# Side-chain replacements in a nanobody against a GyrI-like protein

The target was a GyrI-like small molecule binding domain-containing protein: MNMLEMVDAYFQDAGLYDGWTSQLQFWNDTGDGNEQFIVLQSNGGTQVMDELGGDFYFSLYVVGKHGQYNVADVDAKALEIIEYIKTHPIDSCVNYIQLQAPLGRPMLTEEKRPVHELLLRVVK

The starting nanobody, numbered sequentially along its chain, was: QLQLVETGGGLVKPGGSLRLSCVVSGFIVNENSMAWVRQAPGKELEWVSSISQIMRMTYYEDSVKGRFTISTDNAKNTLYLQMSSLKPEDTAVYYCARIFGVQGDDSDFVQHWGQGTQVTVSS

Folding the sequences together gives this model.
């Protein structure tokens, strides 16, 4: 199981994807404005020099429904995920996971979906 | 071998325009988060703009919003920065960067750097 799959399992086992369409590496927007997404993306994956450990970096995108007014739902989900990471930094999937930077301002996609980006550092 | 090669810098008068290009080899621009970062003489690095085509997002620092446009050309594997309404404070070396995350404002979020291209805005 590669690191992307392990981090995905960490979030899925926590129930953090419930009510959201989760996707790996690539965001496939179906165009349904009432769909909301969590997209986990590996950031470059070249920091691993040995197969036994190292630092791995990921972006987790919390992507809301169409419309800036949906930012509150995206804020709430992002904060829920952050709180989970803070209280569960170690489990059977990862040796250590942390938010690498403070939560930034929400962004907008071209389709005007609000988005939070969570930058993650994971140790295995 | 990874390379990011910036071109298009030069001397321009205030109010003028330039288009910076970054030709990339070794990875696919549209599959990565990419950024333009600049450094004015004696100043710290300043993140300017970033793009993720995967996430369909662009981001701009406040001082360039509305004046600069970041874009990519997948066929040429090239990142662009279209700069307009240039001001003397835009004078800097501009770097093309492969970043993790769209909100890069720290060198710790840059995976690879180009060599930079000088932009000078002067009367």
């Amino acid at each position: 199981m590669n690191m992307l799959e392990m981090v995905d399992a960490y979030f899925q086992d926590a129930g953090l994807y419930d009510g959201w369409t989760s996707q790996l590496q690539f965001w496939n927007d179906t165009g349904d404005g009432n769909e909301q997404f969590i997209v986990l993306q590996s950031n470059g994956g070249t920091q691993v020099m040995d197969e036994l450990g190292g630092d791995f970096y990921f972006s987790l995108y919390v992507v809301g429904k169409h419309g800036q007014y949906n930012v509150a739902d995206v804020d709430a989900k992002a904060l829920e995920i952050i709180e989970y990471i803070k209280t569960h930094p170690i489990d059977s999937c990862v040796n250590y996971i942390q938010l690498q930077a403070p939560l930034g301002r929400p962004m907008l996609t071209e389709e005007k979906r609000p988005v939070h980006e969570l930058l993650l550092r994971v140790v295995k | 071998q990874l390379q990011l090669v910036e071109t298009g810098g030069g001397l321009v008068k205030p109010g003028g325009s330039l288009r910076l290009s970054c030709v990339v080899s070794g990875f696919i621009v549209n599959e990565n988060s990419m950024a333009w970062v600049r450094q004015a003489p004696g100043k710290e690095l300043e993140w300017v703009s970033s793009i993720s085509q995967i996430m369909r997002m662009t981001y701009y620092e406040d001082s360039v919003k509305g004046r600069f446009t970041i874009s990519t050309d997948n066929a040429k594997n090239t990142l662009y920065l279209q700069m307009s309404s240039l001001k003397p404070e835009d004078t800097a070396v501009y770097y093309c960067a492969r970043i993790f995350g769209v909100q890069g404002d720290d060198s710790d979020f840059v995976q690879h750097w180009g060599q930079g291209t000088q932009v000078t805005v002067s009367s």

Both the structures and the effect of each sequence change came from computer predictions, not from measurement.

## Round 1: Met57His

Met57His, in the nanobody's CDR2 loop, was predicted to weaken binding greatly. The methionine had rested against the target's Tyr61, Met107, Thr109 and Val115, a mostly nonpolar patch. With histidine, the nanobody could not be placed reliably on the target. A rigid, polar ring was probably a poor substitute for a flexible, greasy chain. The starting design remained the parent, the best design so far.

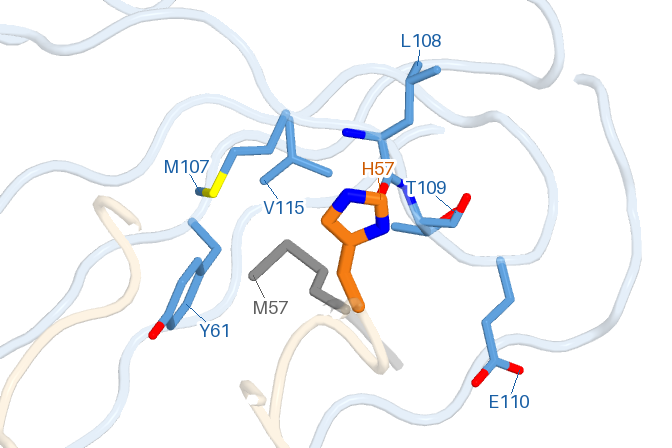
Met57His laid onto the parent's pose, with the old side chain gray, the new one orange, and target residues including Tyr61, Met107, Thr109 and Val115 blue. Each close-up shows one of several predicted models, with close polar atoms joined by dashes; the text goes by what most predictions agree on, which may be fewer bonds.

## Round 2: Gln103Lys

Predicted affinity fell sharply with Gln103Lys, in CDR3. The glutamine had leaned on the target's Met107 while its backbone hydrogen-bonded to the target's Glu117. Lysine yielded no trustworthy complex, so we can only suspect that its positive charge sat badly near the target's Arg105.

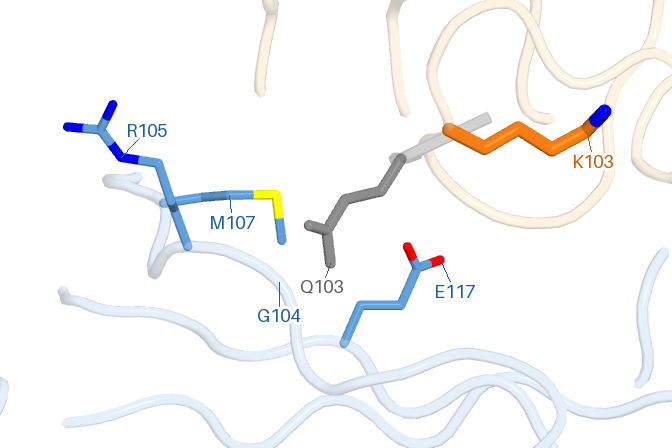
Gln103Lys with the target's Gly104, Arg105, Met107 and Glu117.

## Round 3: Ile54Thr + Gln103Arg

The pair Ile54Thr + Gln103Arg was far inferior by the score. In the parent, Ile54 of CDR2 lay against the target's Phe26, and Gln103 met the target's Met107 and Glu117. The variant's position on the target was uncertain. Threonine offered an aromatic ring less nonpolar surface, and arginine again brought a positive charge, so either could have been responsible.

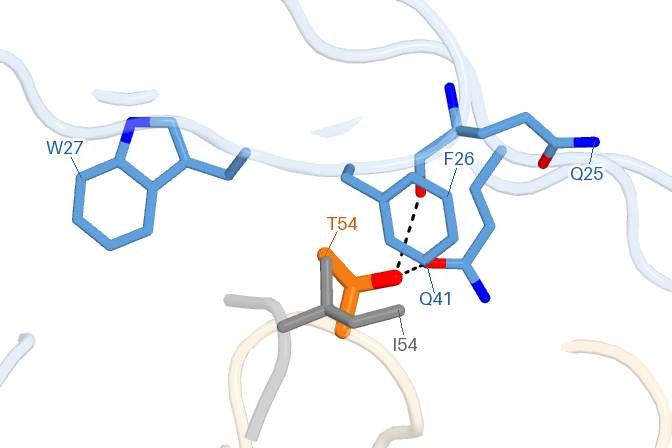
Ile54Thr with the target's Gln25, Phe26, Trp27 and Gln41.

## Round 4: Phe100His + Val102His

With Phe100His + Val102His, both in CDR3, the modelled interaction got much weaker. Phe100 had covered the target's Asn43 and Tyr57, while Val102 had touched the target's Met107 and made a backbone hydrogen bond to its Glu117. No dependable arrangement emerged for the variant. These sites may have preferred nonpolar side chains, though the two effects could not be separated.

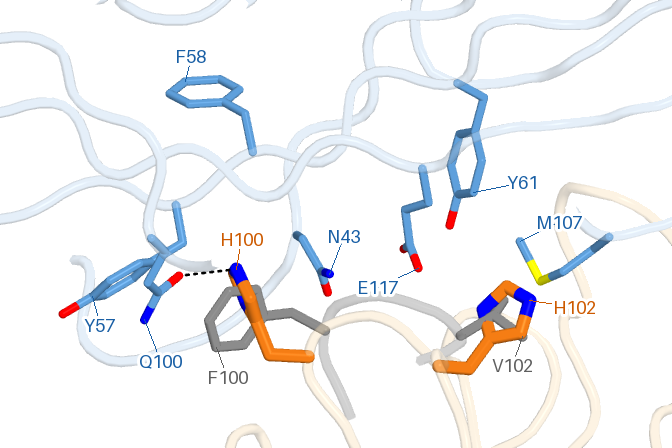
Phe100His + Val102His with target residues including Asn43, Tyr57, Met107 and Glu117.

## Round 5: Val102Tyr + Phe109Leu

Val102Tyr + Phe109Leu, again in CDR3, was predicted to be damaging. Tyrosine kept valine's contacts with the target's Met107 and Glu117. Leucine still reached the target's Leu119, but lost the contact that phenylalanine had made with the target's Gln100. That lost packing was a plausible cause, although the bulk of tyrosine may also have mattered.

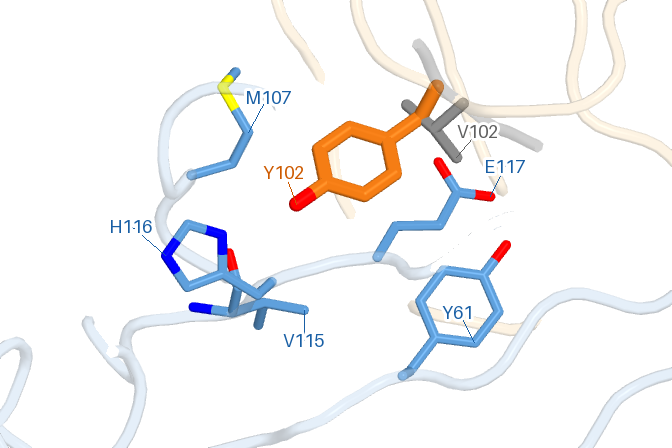
Val102Tyr with target residues including Tyr61, Met107, Val115 and Glu117.

## Round 6: Thr58Ile

Thr58Ile, in CDR2, was predicted to strengthen binding. Threonine had made no consistent contact with the target, and isoleucine only grazed the target's Glu110, so the contacts explained little. Perhaps this similarly branched but more hydrophobic side chain steadied the neighbouring binder residues that did meet the target. The variant became the parent.

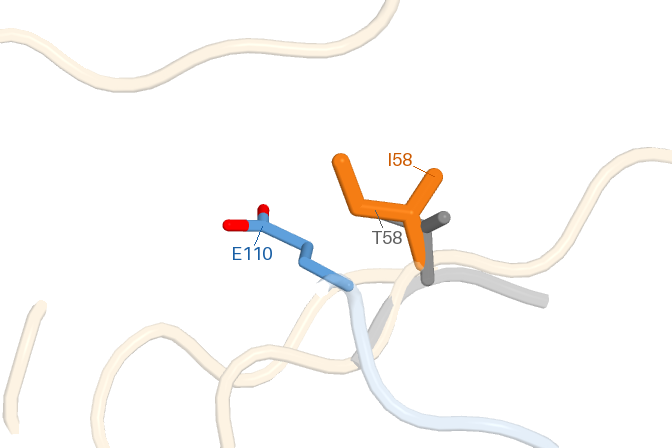
Thr58Ile with the target's Glu110.

## Round 7: Gln103Arg

Predicted affinity decreased when Gln103Arg was made alone. In this parent, the glutamine hydrogen-bonded to the backbone of the target's Arg105, besides meeting its Met107 and Glu117. Arginine lost those contacts and put its charge close to that of Arg105, suggesting repulsion, which would also fit the earlier lysine. The setback was milder than in round 3, but the parents differed, so Ile54Thr could not be blamed outright.

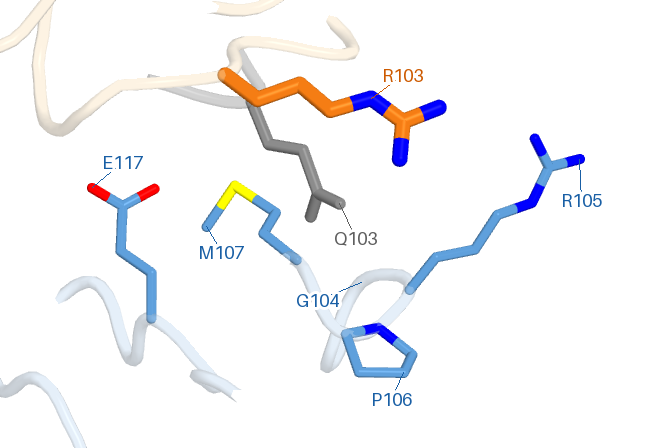
Gln103Arg with target residues including Arg105, Met107 and Glu117.

## Round 8: Glu31Ile

In CDR1, Glu31Ile was predicted to be severely damaging. Glutamate had lain against the target's Phe26, whereas isoleucine found no lasting partner. The binder's Arg56 also stopped packing against the target's Glu111. So a more hydrophobic residue did not help, even beside an aromatic ring, possibly because it lacked glutamate's reach.

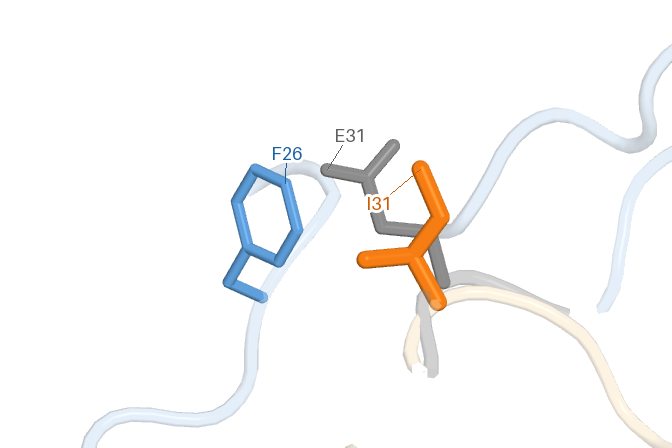
Glu31Ile with the target's Phe26.

## Round 9: Met55Leu + Arg56Tyr

The modelled interaction became far weaker with Met55Leu + Arg56Tyr, in CDR2. Met55 had nestled among the target's Trp27, Val39 and Tyr61. Arg56 had touched the same tryptophan, formed salt bridges with the target's Glu110 and Glu111, and bonded backbone to backbone with Glu110. The variant had no convincing placement. Tyrosine could not supply the charge, and branched leucine may have fitted poorly, but neither was tested alone.

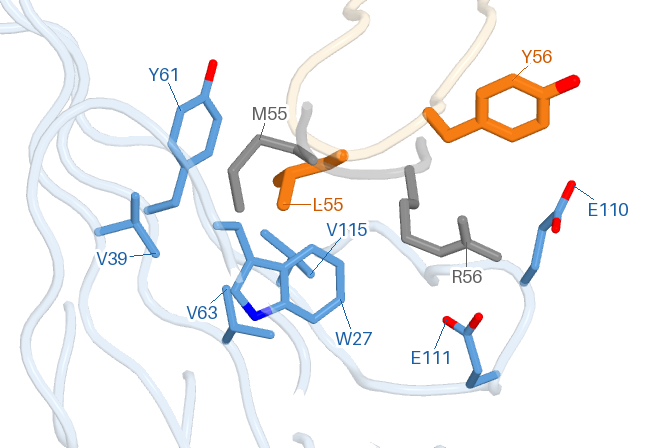
Met55Leu + Arg56Tyr with target residues including Trp27, Val39, Tyr61, Glu110 and Glu111.

## Round 10: Phe100Leu

Predicted affinity increased with Phe100Leu, in CDR3. Leucine preserved the packing against the target's Asn43 and Tyr57, and its backbone now made hydrogen bonds to the target's Asn43 and Ser59. A likely reading is that the smaller, still nonpolar side chain let the main chain settle within reach of these polar partners. Leu100 joined Ile58 in the parent.

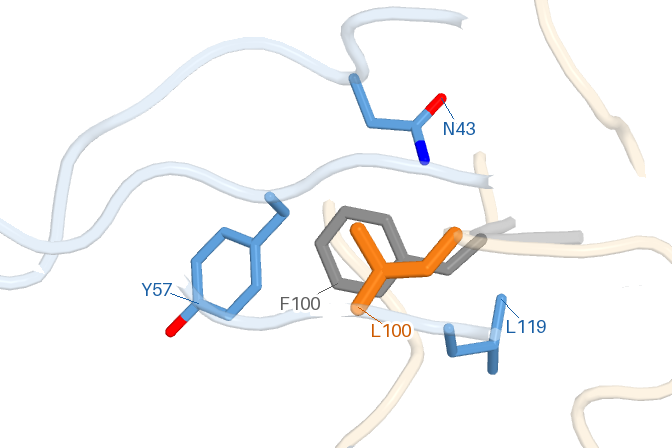
Phe100Leu with the target's Asn43, Tyr57 and Leu119.

## Round 11: Leu100Asn

At the same position, Leu100Asn was far inferior by the score. Asparagine still touched the target's Asn43, but the packing against its Tyr57 and the backbone hydrogen bonds were gone. Since asparagine and leucine are similar in size and shape, the comparison suggested that nonpolar character helped hold this stretch of the loop in place.

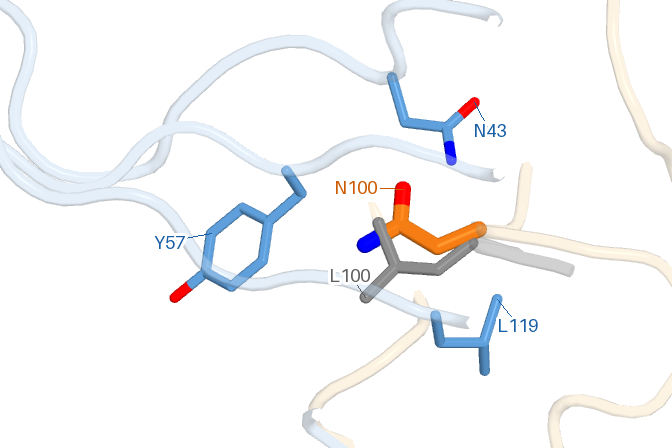
Leu100Asn with the target's Asn43, Tyr57 and Leu119.

## Round 12: Ile99Pro + Gly104Ala

With Ile99Pro + Gly104Ala, both in CDR3, the modelled interaction got stronger. Binder position 99 had no persistent target contact before or after. The glycine had brushed the target's Glu117, and alanine lightly touched its Leu119 as well, which hardly explained the gain. Introducing proline and removing glycine both restrict a backbone, so the loop may have held its bound shape more readily. Neither could be credited alone, and both were carried into the parent.

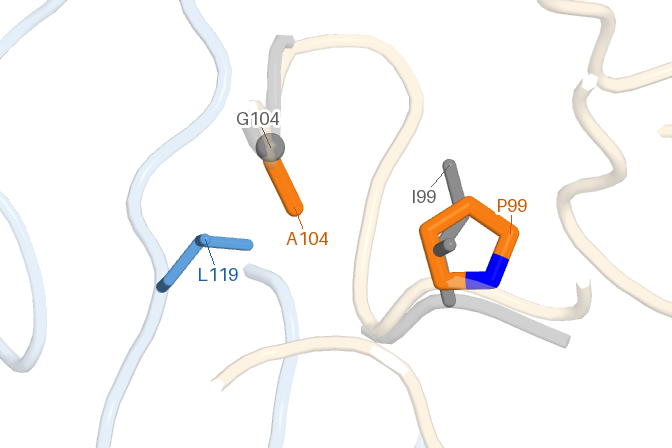
Ile99Pro + Gly104Ala with the target's Leu119.

## Round 13: Ile54Asp + Gln111Leu

Ile54Asp + Gln111Leu was predicted to weaken binding drastically. Ile54 had rested on the target's Phe26, and Gln111, in CDR3, had hydrogen-bonded to the backbone of the target's Asn43. The variant gave no reliable complex. Each replacement offered a possible reason: aspartate put a charge against a nonpolar ring, and leucine's side chain could not form a hydrogen bond.

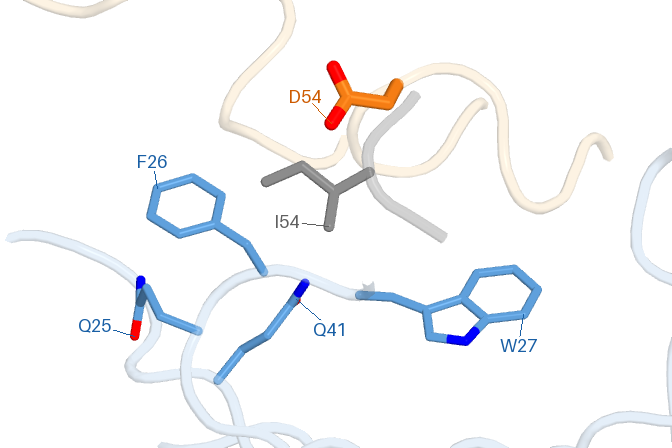
Ile54Asp laid onto the parent's pose, with the target's Gln25, Phe26, Trp27 and Gln41.

## Round 14: Met55Tyr + Gln103Tyr

Predicted affinity dropped steeply with Met55Tyr + Gln103Tyr. The methionine had fitted against the target's Trp27, Val39 and Tyr61, and the glutamine had engaged its Arg105, Met107 and Glu117. How the variant would sit remained unresolved. A broad, rigid ring may have been too much at either site, where a slender chain had served before.

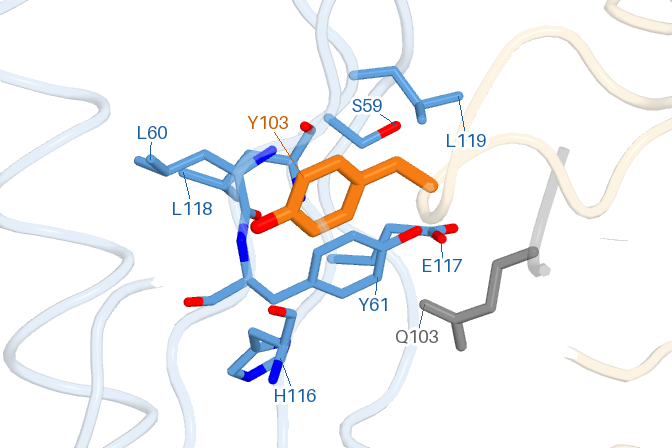
Gln103Tyr laid onto the parent's pose, with target residues including Ser59, Tyr61, Glu117 and Leu119.

## Round 15: Leu100Ile

Leu100Ile was inferior to the parent by the score. Isoleucine retained the backbone hydrogen bonds to the target's Asn43 and Ser59 and the packing against its Asn43 and Tyr57, and even reached its Leu119. The contacts therefore did not account for the result. Branching closer to the backbone may have suited the loop less well.

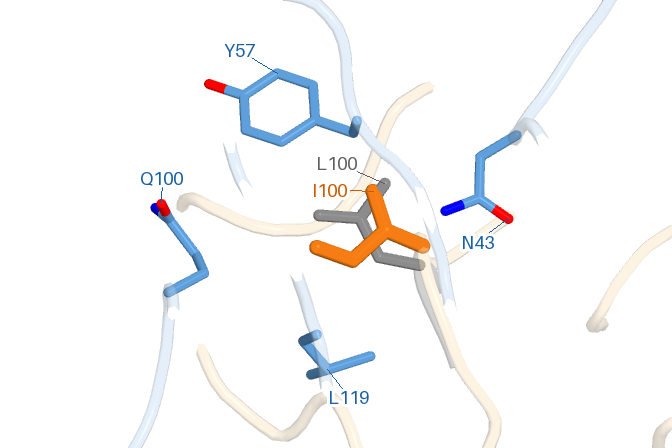
Leu100Ile with the target's Asn43, Tyr57, Gln100 and Leu119.

## Round 16: Val102Lys

Val102Lys was predicted to be highly damaging. Lysine kept valine's contacts with the target's Met107 and Glu117, but things shifted elsewhere. The binder's Met57 and Tyr59 gained packing against the target's Thr109 and Met107, respectively. Meanwhile, the binder's Glu31 left the target's Phe26, and the binder's Arg56 no longer packed against the target's Glu110 and Glu111. Accommodating a long, charged chain may have tilted the nanobody, outweighing any attraction to Glu117.

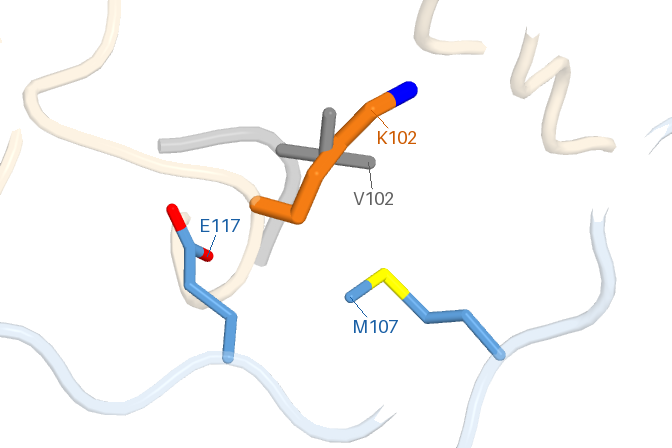
Val102Lys with the target's Met107 and Glu117.

## Round 17: Met55Thr

The modelled interaction got much weaker with Met55Thr, and no credible bound arrangement was found. Short, polar threonine probably could not fill the space that methionine had occupied among the target's Trp27, Val39 and Tyr61. Unlike the paired replacements at this position, this one tied the loss to Met55 itself.

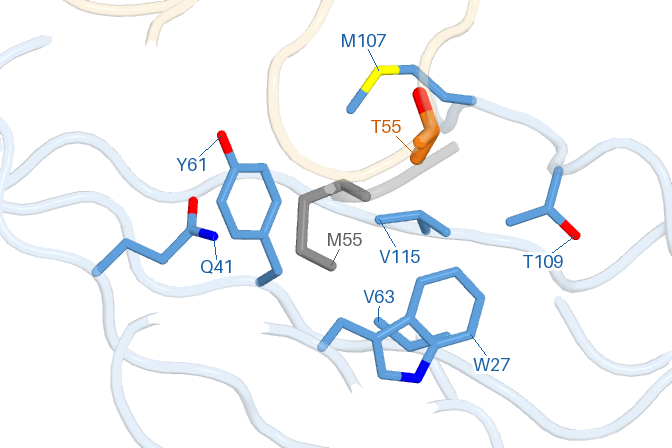
Met55Thr with target residues including Trp27, Tyr61, Val63 and Val115.

## Round 18: Arg98Ala

Arg98Ala, at the base of CDR3, was predicted to weaken binding severely. The arginine had made no regular contact with the target, yet without it the nanobody's placement became uncertain. Direct contacts offered no explanation, though the arginine may have supported the loop's shape from within the binder.

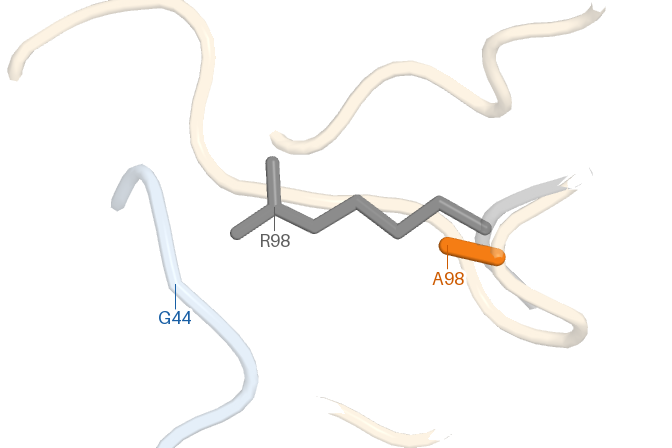
Arg98Ala laid onto the parent's pose, with the target's Gly44.

## Thr58Ile + Ile99Pro + Phe100Leu + Gly104Ala

The best design overall was the parent formed in round 12, which carried these four replacements. It was far superior to the starting nanobody by the score, and its interface was predicted with confidence.

Its sequence was: QLQLVETGGGLVKPGGSLRLSCVVSGFIVNENSMAWVRQAPGKELEWVSSISQIMRMIYYEDSVKGRFTISTDNAKNTLYLQMSSLKPEDTAVYYCARPLGVQADDSDFVQHWGQGTQVTVSS

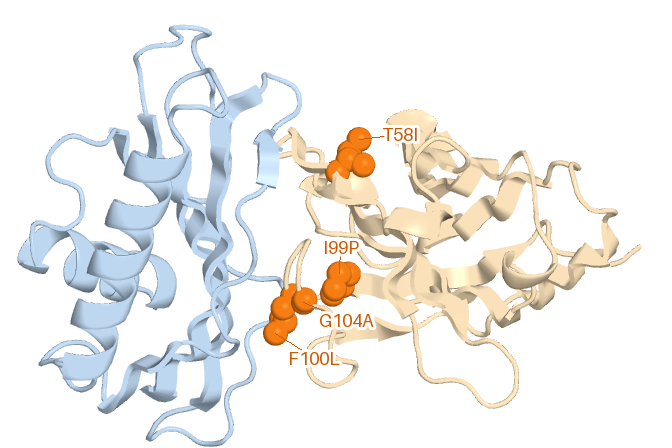
The whole final complex, with the target pale blue, the binder pale orange, and the side chains that differ from the start as orange spheres.

So what did this target want from a binder? In CDR2, the predictions favored flexible, nonpolar methionines at positions 55 and 57, together covering the target's Trp27, Val39, Tyr61, Met107 and Val115. The binder's Glu31 and hydrophobic Ile54 met the target's Phe26, and the binder's positive Arg56 complemented the acidic target loop at Glu110 and Glu111. The evidence for Ile54 and Arg56 came only from paired replacements.

In CDR3, they favored leucine at 100, with its backbone bonded to the target's Asn43 and Ser59, along with compact valine at 102 and neutral glutamine at 103 against the target's Met107 and Glu117. The binder's aromatic Phe109, which ended up against the target's Gln100 and Ala101, and its hydrogen-bonding Gln111 also seemed worth keeping, though neither was changed alone. Binder residues with little or no target contact mattered too: Ile58, Arg98, and the pair of Pro99 and Ala104.

The predictions argued against positive charge at binder positions 102 and 103, against shorter or more polar substitutes for the methionines, against asparagine at 100, and against isoleucine at 31 or 100. On the whole, they favored nonpolar side chains of a fitting shape, with the surrounding hydrogen bonds and charge pairing left intact.